Thioredoxin is a small redox protein that helps keep other proteins' cysteines reduced. The site in play here is a surface where loops, a strand edge and neighbouring helices meet.

Target sequence: MMVNEIKNSQQFEQQVLNSANPVFVDFWAECCGPCRSVSPVVEELSTEYDGKVDFVKINVDENGELAQKYSVFSIPTITIFKNGEVVSQKVGASTKESFKTMIDSALS

Starting antibody Fv: VH: QVQLVQSGAEVRKPGASTKVSCKASGYTFTDAYYHWVRQAPGQGLEWMGIIEPKNGRTTYAQKLQGRVTMTRDTSTSTVYMELSSLRSEDTAVYYCARGLDDGRSNGYALGYWGQGTLVTVSS VL: QSVLTQPSSVSGTPGQRVTISCSGSSSNIRFNDVNWYQQLPGTAPKLLIYGDKRPSSGVPDRFSGSKSGTSASLAISGLQSEDEADYYCAAYDALSQGLVFGGGTKLTVL

Modelled complex:
Amino acid sequence: MMVNEIKNSQQFEQQVLNSANPVFVDFWAECCGPCRSVSPVVEELSTEYDGKVDFVKINVDENGELAQKYSVFSIPTITIFKNGEVVSQKVGASTKESFKTMIDSALS
Amino acid sequence: QVQLVQSGAEVRKPGASTKVSCKASGYTFTDAYYHWVRQAPGQGLEWMGIIEPKNGRTTYAQKLQGRVTMTRDTSTSTVYMELSSLRSEDTAVYYCARGLDDGRSNGYALGYWGQGTLVTVSS
Amino acid sequence: QSVLTQPSSVSGTPGQRVTISCSGSSSNIRFNDVNWYQQLPGTAPKLLIYGDKRPSSGVPDRFSGSKSGTSASLAISGLQSEDEADYYCAAYDALSQGLVFGGGTKLTVL
Repeated sequence: MMVNEIKNSQQFEQQVLNSANPVFVDFWAECCGPCRSVSPVVEELSTEYDGKVDFVKINVDENGELAQKYSVFSIPTITIFKNGEVVSQKVGASTKESFKTMIDSALS
Repeated sequence: QVQLVQSGAEVRKPGASTKVSCKASGYTFTDAYYHWVRQAPGQGLEWMGIIEPKNGRTTYAQKLQGRVTMTRDTSTSTVYMELSSLRSEDTAVYYCARGLDDGRSNGYALGYWGQGTLVTVSS
Repeated sequence: QSVLTQPSSVSGTPGQRVTISCSGSSSNIRFNDVNWYQQLPGTAPKLLIYGDKRPSSGVPDRFSGSKSGTSASLAISGLQSEDEADYYCAAYDALSQGLVFGGGTKLTVL
């Protein structure tokens, strides 16, 4: 398991805001069809970028305050953090290639 | 099929507040995202914010933070936008809009629009 | 003063093809869908194109959208007098955490 689930704001601060690596955040929900097509892609990417980028997922139904703070009003939403700040955000599902471009842009 | 009907035009003085309503009919009210967009005379479109009626969550344009409040009443399928501390530059047509729900879009493609509400701020 | 830059006006004659550009950045157009709106005089905007290139319901095939990098384009082929309107691009912007519109382009059919 390369993708950690964030369950509260304390874990979010520790694993996302205070991370030394860029963090790829998957905002999702249980009853989201497009989220299920994205999850396998995120797992593949978490393996490919191991040690360079941290991968987490956040259930928006269980973390409504975080979802609201980061303007997550359509799922899935992918947000990349670097040094505790949002550097890119993709609203909606996308391809593995598009996500790789987002990640590589954050690493440069 | 989806219809958004807004309240009528208003005239307000500087410093007052205005509250515009938008009644939705057609598809399910709580399964959508609603936006407010305004347009000053002769100007372009300005996004004001978004509300999710299911849970009442909102995000507002940074420029309007502290002056705008968006609410909903699920029993009447109505969303509201309230703008306080009005200034003359708030004179605009205020539109409500609903995100397109066709399974291929996200909530930021504004597929359905109300007729607009002119709010005039004058002394 | 928009985050997305459009030309203020474009003109063409009936039957011609015209394009309207929309220039943005990595915080919006590069990674997020571009939507296009048509606004006829005195009316509410109408969704024309969403998801960069998908036509909204009832939109003729002569309207098409495309995207490359941080720029998007709306093309109108077979230009008709009824196409005379204002056109806006829009996208989610990660830096402002909200929807942004281009400044709008007035299309004149000569």

Numbering runs sequentially along each chain. Binder residues are marked VH or VL, and unmarked residues are thioredoxin's. All structures and binding outcomes here are computed predictions, not measurements.

## Step 1: VH Y108

VH Y108→F is expected to reduce affinity sharply. This CDR-H3 tyrosine hydrogen-bonds to the S71 backbone and rests against V91. Phenylalanine keeps the ring but drops the hydroxyl, and no reliable pose emerges, suggesting that a ring alone is not enough.

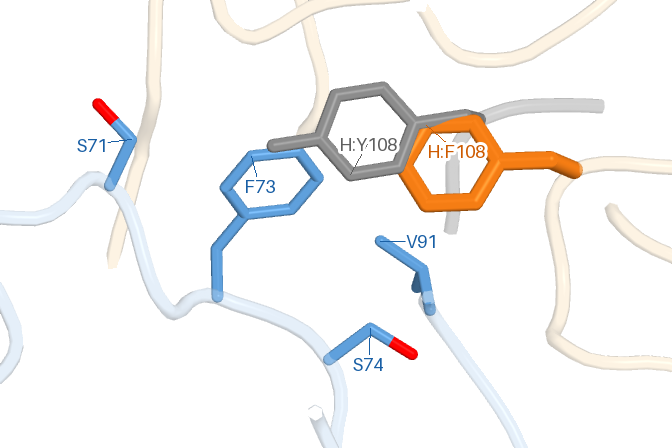
VH Y108→F near S71, F73 and V91, with the old side chain gray, the new one orange and target residues blue. These views use one predicted model apiece and draw its polar contacts as dashes; the discussion ignores those that don't recur across predictions.

## Step 2: VH S105

VH S105→H is expected to enhance affinity and enters the working design. The CDR-H3 serine has no lasting contact, whereas the larger histidine reaches P34, whose ring plausibly offers a good packing surface. Elsewhere, the VH T58 backbone gains a hydrogen bond to Q68, while VH Y33 loses contact with S74.

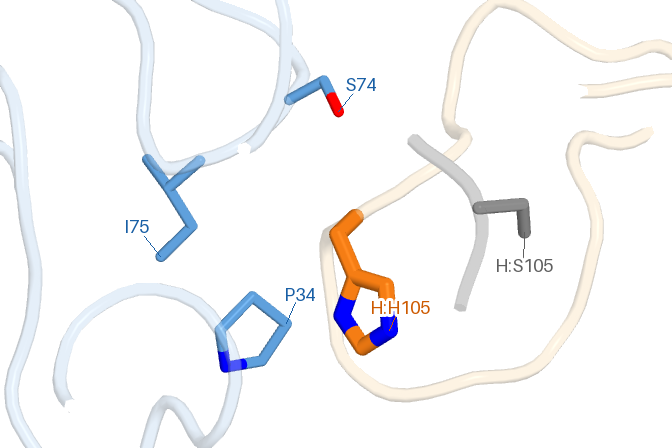
VH S105→H near P34, S74 and I75, with the old binder overlaid on the new pose.

## Step 3: VH R57

With VH R57→N, a large drop in affinity is expected. The CDR-H2 arginine lies against G64, Q68 and F73 and hydrogen-bonds to the G64 backbone. Asparagine is probably too short to span that stretch, though the variant gives no dependable pose. Arginine stays.

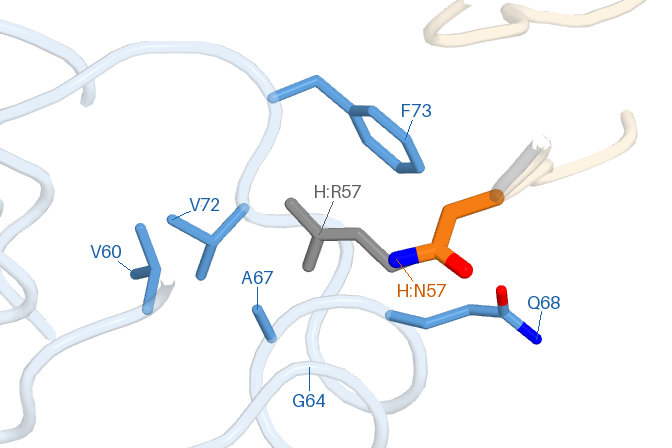
VH R57→N near G64, Q68 and F73, overlaid on the earlier design's pose.

## Step 4: VL D33

VL D33→Y is expected to reduce affinity greatly. This CDR-L1 aspartate only grazes K90 at present, but forms a salt bridge with it in the starting model. Tyrosine bonds to the A93 backbone instead, while VH T59 loses a hydrogen bond to Q68 and VL Y92 loses contact with S71. Trading charge for bulk may unsettle the fit.

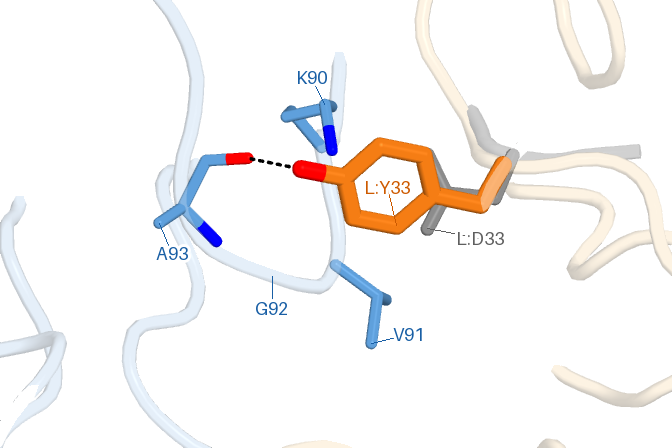
VL D33→Y beside K90 and A93.

## Step 5: VH G107 and VL N32

Together, VH G107→Q and VL N32→L are expected to reduce affinity steeply, and no reliable pose is found. The glycine just brushes F73 and S74. The asparagine hydrogen-bonds to the backbone of Q89 and V91, which leucine's side chain cannot do. Crowding or lost bonds could each be responsible.

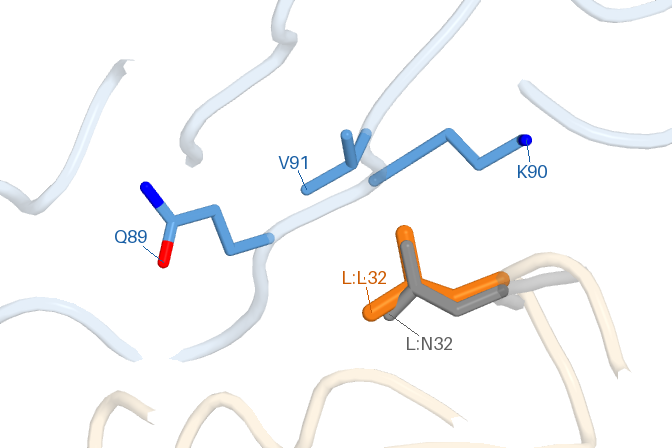
VL N32→L near Q89, K90 and V91, overlaid on the earlier design's pose.

## Step 6: VH G107 and VH Y108

Pairing VH G107→W with VH Y108→S brings a large expected loss of affinity. One change puts bulk beside F73 and S74. The other removes a tyrosine that touches both, along with V91, and bonds to S71. The resulting pose is uncertain, and the two effects cannot be separated.

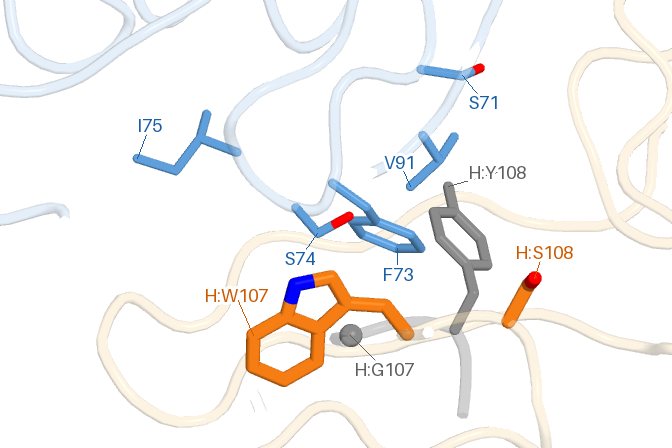
VH G107→W and VH Y108→S near S71, F73, S74 and V91.

## Step 7: VH Y108 and VL Y92

VH Y108→E with VL Y92→E is expected to reduce affinity heavily. Both tyrosines contact S71 and V91, and VL Y92, in CDR-L3, also hydrogen-bonds to Q89. No trustworthy pose remains, perhaps because two carboxylates make poor cover for a nonpolar valine.

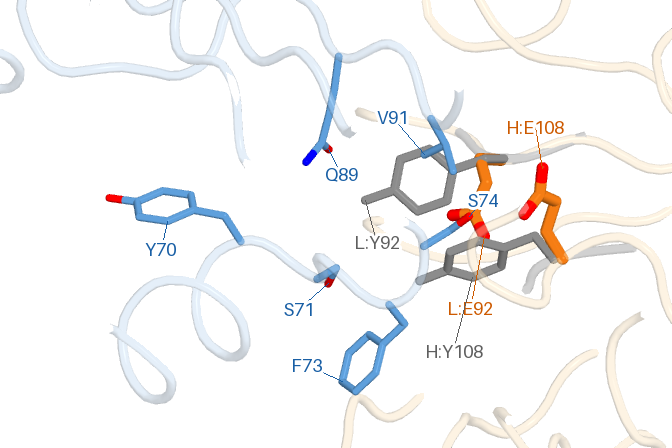
VH Y108→E and VL Y92→E near S71, Q89 and V91, overlaid on the earlier design's pose.

## Step 8: VH Y33

VH Y33→H is expected to leave affinity about the same. Either ring sits against F73 from CDR-H1, and histidine adds a hydrogen bond to its backbone without evident benefit. The working design keeps tyrosine.

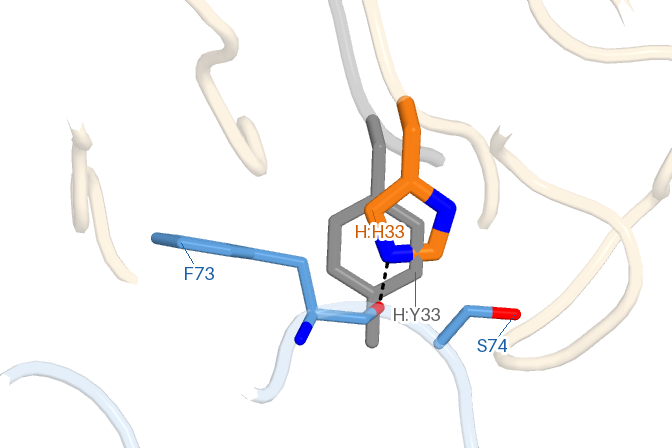
VH Y33→H beside F73 and S74.

## Step 9: VL S96 and VL Q97

Made together, VL S96→L and VL Q97→R are expected to enhance affinity, and both are carried forward. Neither serine nor leucine holds a contact at VL 96. Arginine retains the backbone hydrogen bond that VL Q97 makes to S71, lies against Y70 and bonds to the K69 backbone. Its reach is a plausible explanation, but neither change is tested alone.

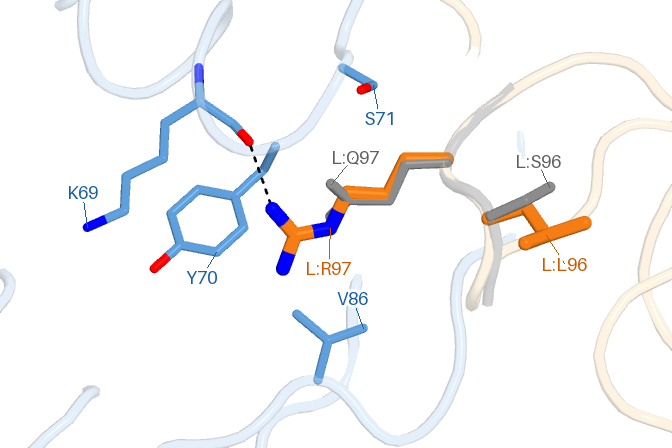
VL S96→L and VL Q97→R near K69, Y70 and S71.

## Step 10: VL R30

Little difference in affinity is expected from VL R30→L. The CDR-L1 arginine only skims T101 and S105, and leucine makes no stable contact, so there seems little to lose. Arginine remains.

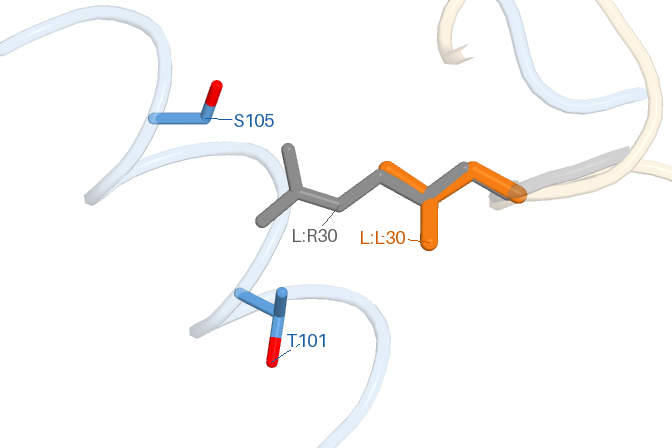
VL R30→L near T101 and S105.

## Step 11: VL R97

VL R97→W is expected to hold affinity roughly level and is not adopted. Tryptophan gives up arginine's hydrogen bonds but covers K69, Y70 and S71, so packing may compensate. VH Y108 also loses its S71 bond and F73 contact, and VL A94 leaves S88.

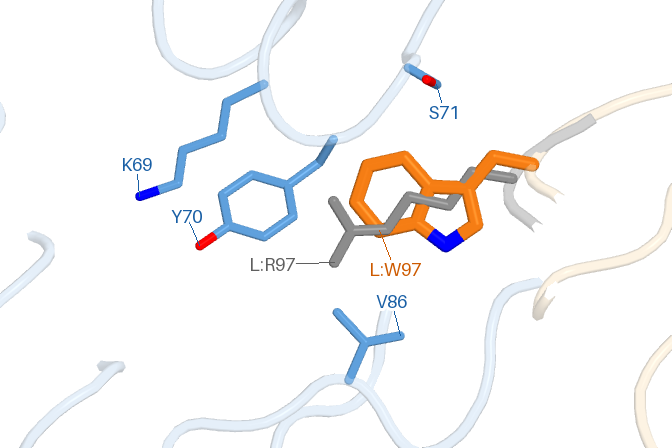
VL R97→W beside K69, Y70 and S71.

## Step 12: VH G107 and VL Y92

Combining VH G107→S and VL Y92→R is expected to reduce affinity substantially. Serine bonds to the F73 backbone, arginine bonds to S71 and Q89, and VH T59 and VH Y108 pick up S71 contacts. Yet both VL 92 and VH Y108 stop packing against V91. The extra polar contacts may not repay that loss, though neither change can be singled out.

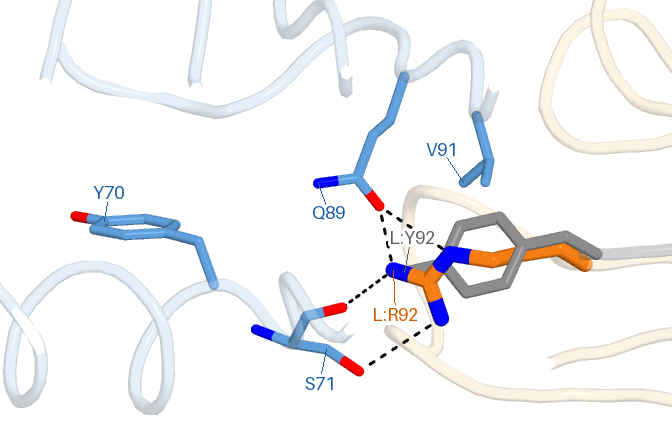
VL Y92→R near S71, Q89 and V91.

## Step 13: VH Y108

For VH Y108→R, the expected reduction in affinity is large. Tyrosine bonds to the S71 backbone and touches F73 and V91, while the arginine variant has no dependable pose. Arginine can donate hydrogen bonds too, so tyrosine's particular combination of shape and polarity may be what fits.

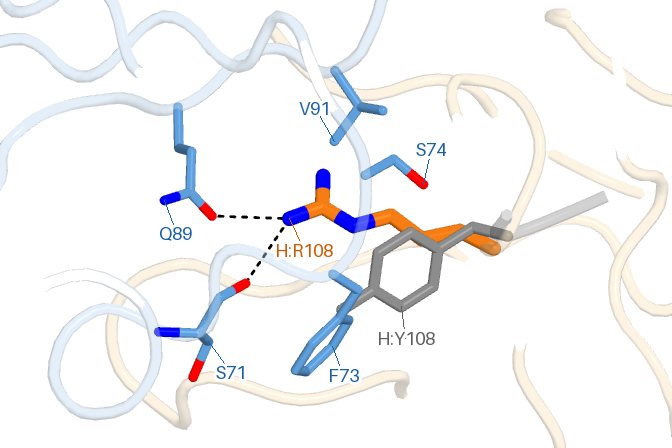
VH Y108→R near S71, F73 and V91.

## Step 14: VL D33

VL D33→V is expected to reduce affinity. In the current model, aspartate forms a salt bridge with K90. Valine makes no lasting contact, although the VL F31 backbone gains a hydrogen bond to that lysine. With the tyrosine result, this suggests a preference for negative charge here.

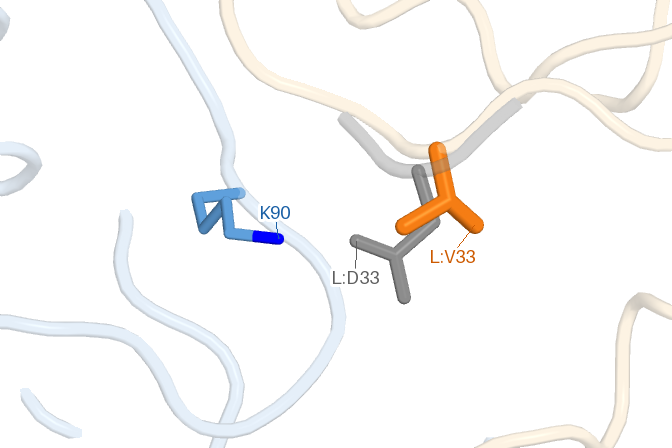
VL D33→V beside K90.

## Step 15: VL L95

VL L95→H leaves expected affinity essentially unchanged. Leucine's faint contact with V86 disappears, as does the contact between VL A94 and S88. This edge of CDR-L3 appears to contribute little, and leucine stays.

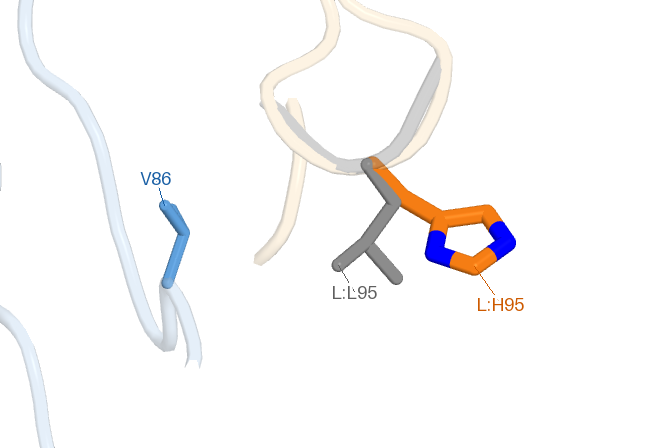
VL L95→H near V86.

## Step 16: VH T59

VH T59→H is expected to enhance affinity and joins the working design. The CDR-H2 threonine touches only F73. Histidine keeps that contact and both packs against and hydrogen-bonds to S71, so a polar ring seems to suit the spot.

Nearby, VH R57 leaves G64 and bonds to the V72 backbone, and VL R97 settles against S71. VH Y108 loses its F73 contact and its S71 bond, so that bond alone is unlikely to explain why tyrosine is favored.

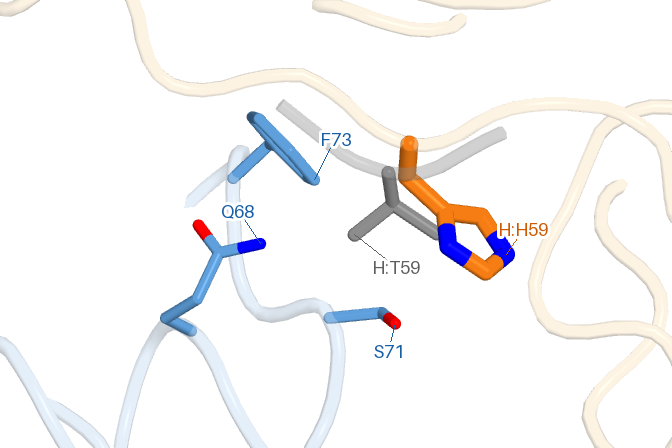
VH T59→H near Q68, S71 and F73.

## Step 17: VH G107

VH G107→A is expected to have little effect on affinity. Glycine's backbone hydrogen bond to S74 gives way to packing by alanine, while VH Y33 and VH R104 each lose an S74 contact. A methyl group appears tolerable, but glycine is kept.

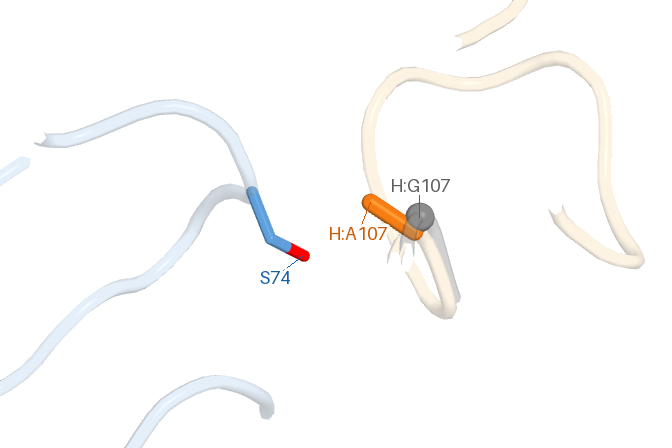
VH G107→A beside S74.

## What thioredoxin wants from a binder

The best design carries VH S105→H, VH T59→H, VL S96→L and VL Q97→R, and its predicted affinity is far above the starting design's.

Final sequence: VH: QVQLVQSGAEVRKPGASTKVSCKASGYTFTDAYYHWVRQAPGQGLEWMGIIEPKNGRTHYAQKLQGRVTMTRDTSTSTVYMELSSLRSEDTAVYYCARGLDDGRHNGYALGYWGQGTLVTVSS VL: QSVLTQPSSVSGTPGQRVTISCSGSSSNIRFNDVNWYQQLPGTAPKLLIYGDKRPSSGVPDRFSGSKSGTSASLAISGLQSEDEADYYCAAYDALLRGLVFGGGTKLTVL

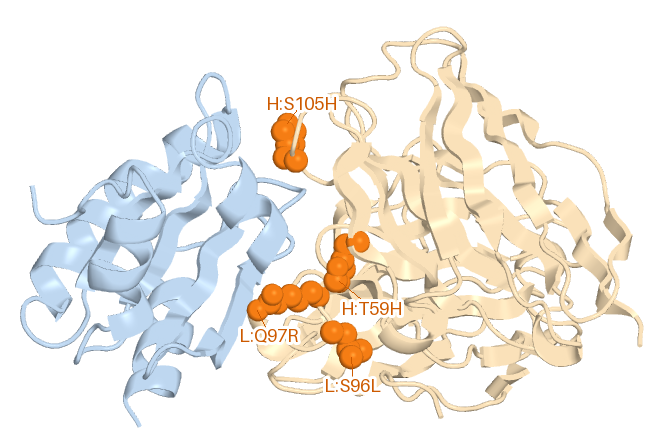
The final complex, with thioredoxin pale blue, the binder pale orange and changed side chains as orange spheres.

The predictions favor enclosing F73 with rings and long side chains, here VH Y33, I50, E52, R57 and H59. Histidine suits VH 59, where it also bonds to S71, and VH 105, where it reaches P34. CDR-H3 backbone groups bond to S74 and I75, and VH R104 pairs with D61, though that arginine is never varied.

Along the strand, the models favor tyrosines at VH 108 and VL 92 over V91, aspartate at VL 33 facing K90, and asparagine at VL 32 bonding to the backbone. The evidence for VL 32 and VL 92 comes only from paired changes. Arginine and tryptophan serve about equally at VL 97 beside Y70, while VL 30 and VL 95 look permissive.

The predictions argue against replacing VH Y108, shortening VH R57 or removing the charge at VL D33. Glycine or alanine is the cautious choice at VH 107, since larger residues appear only in pairs with much weaker predicted binding. Extra hydrogen bonds look like a poor trade for packing against V91.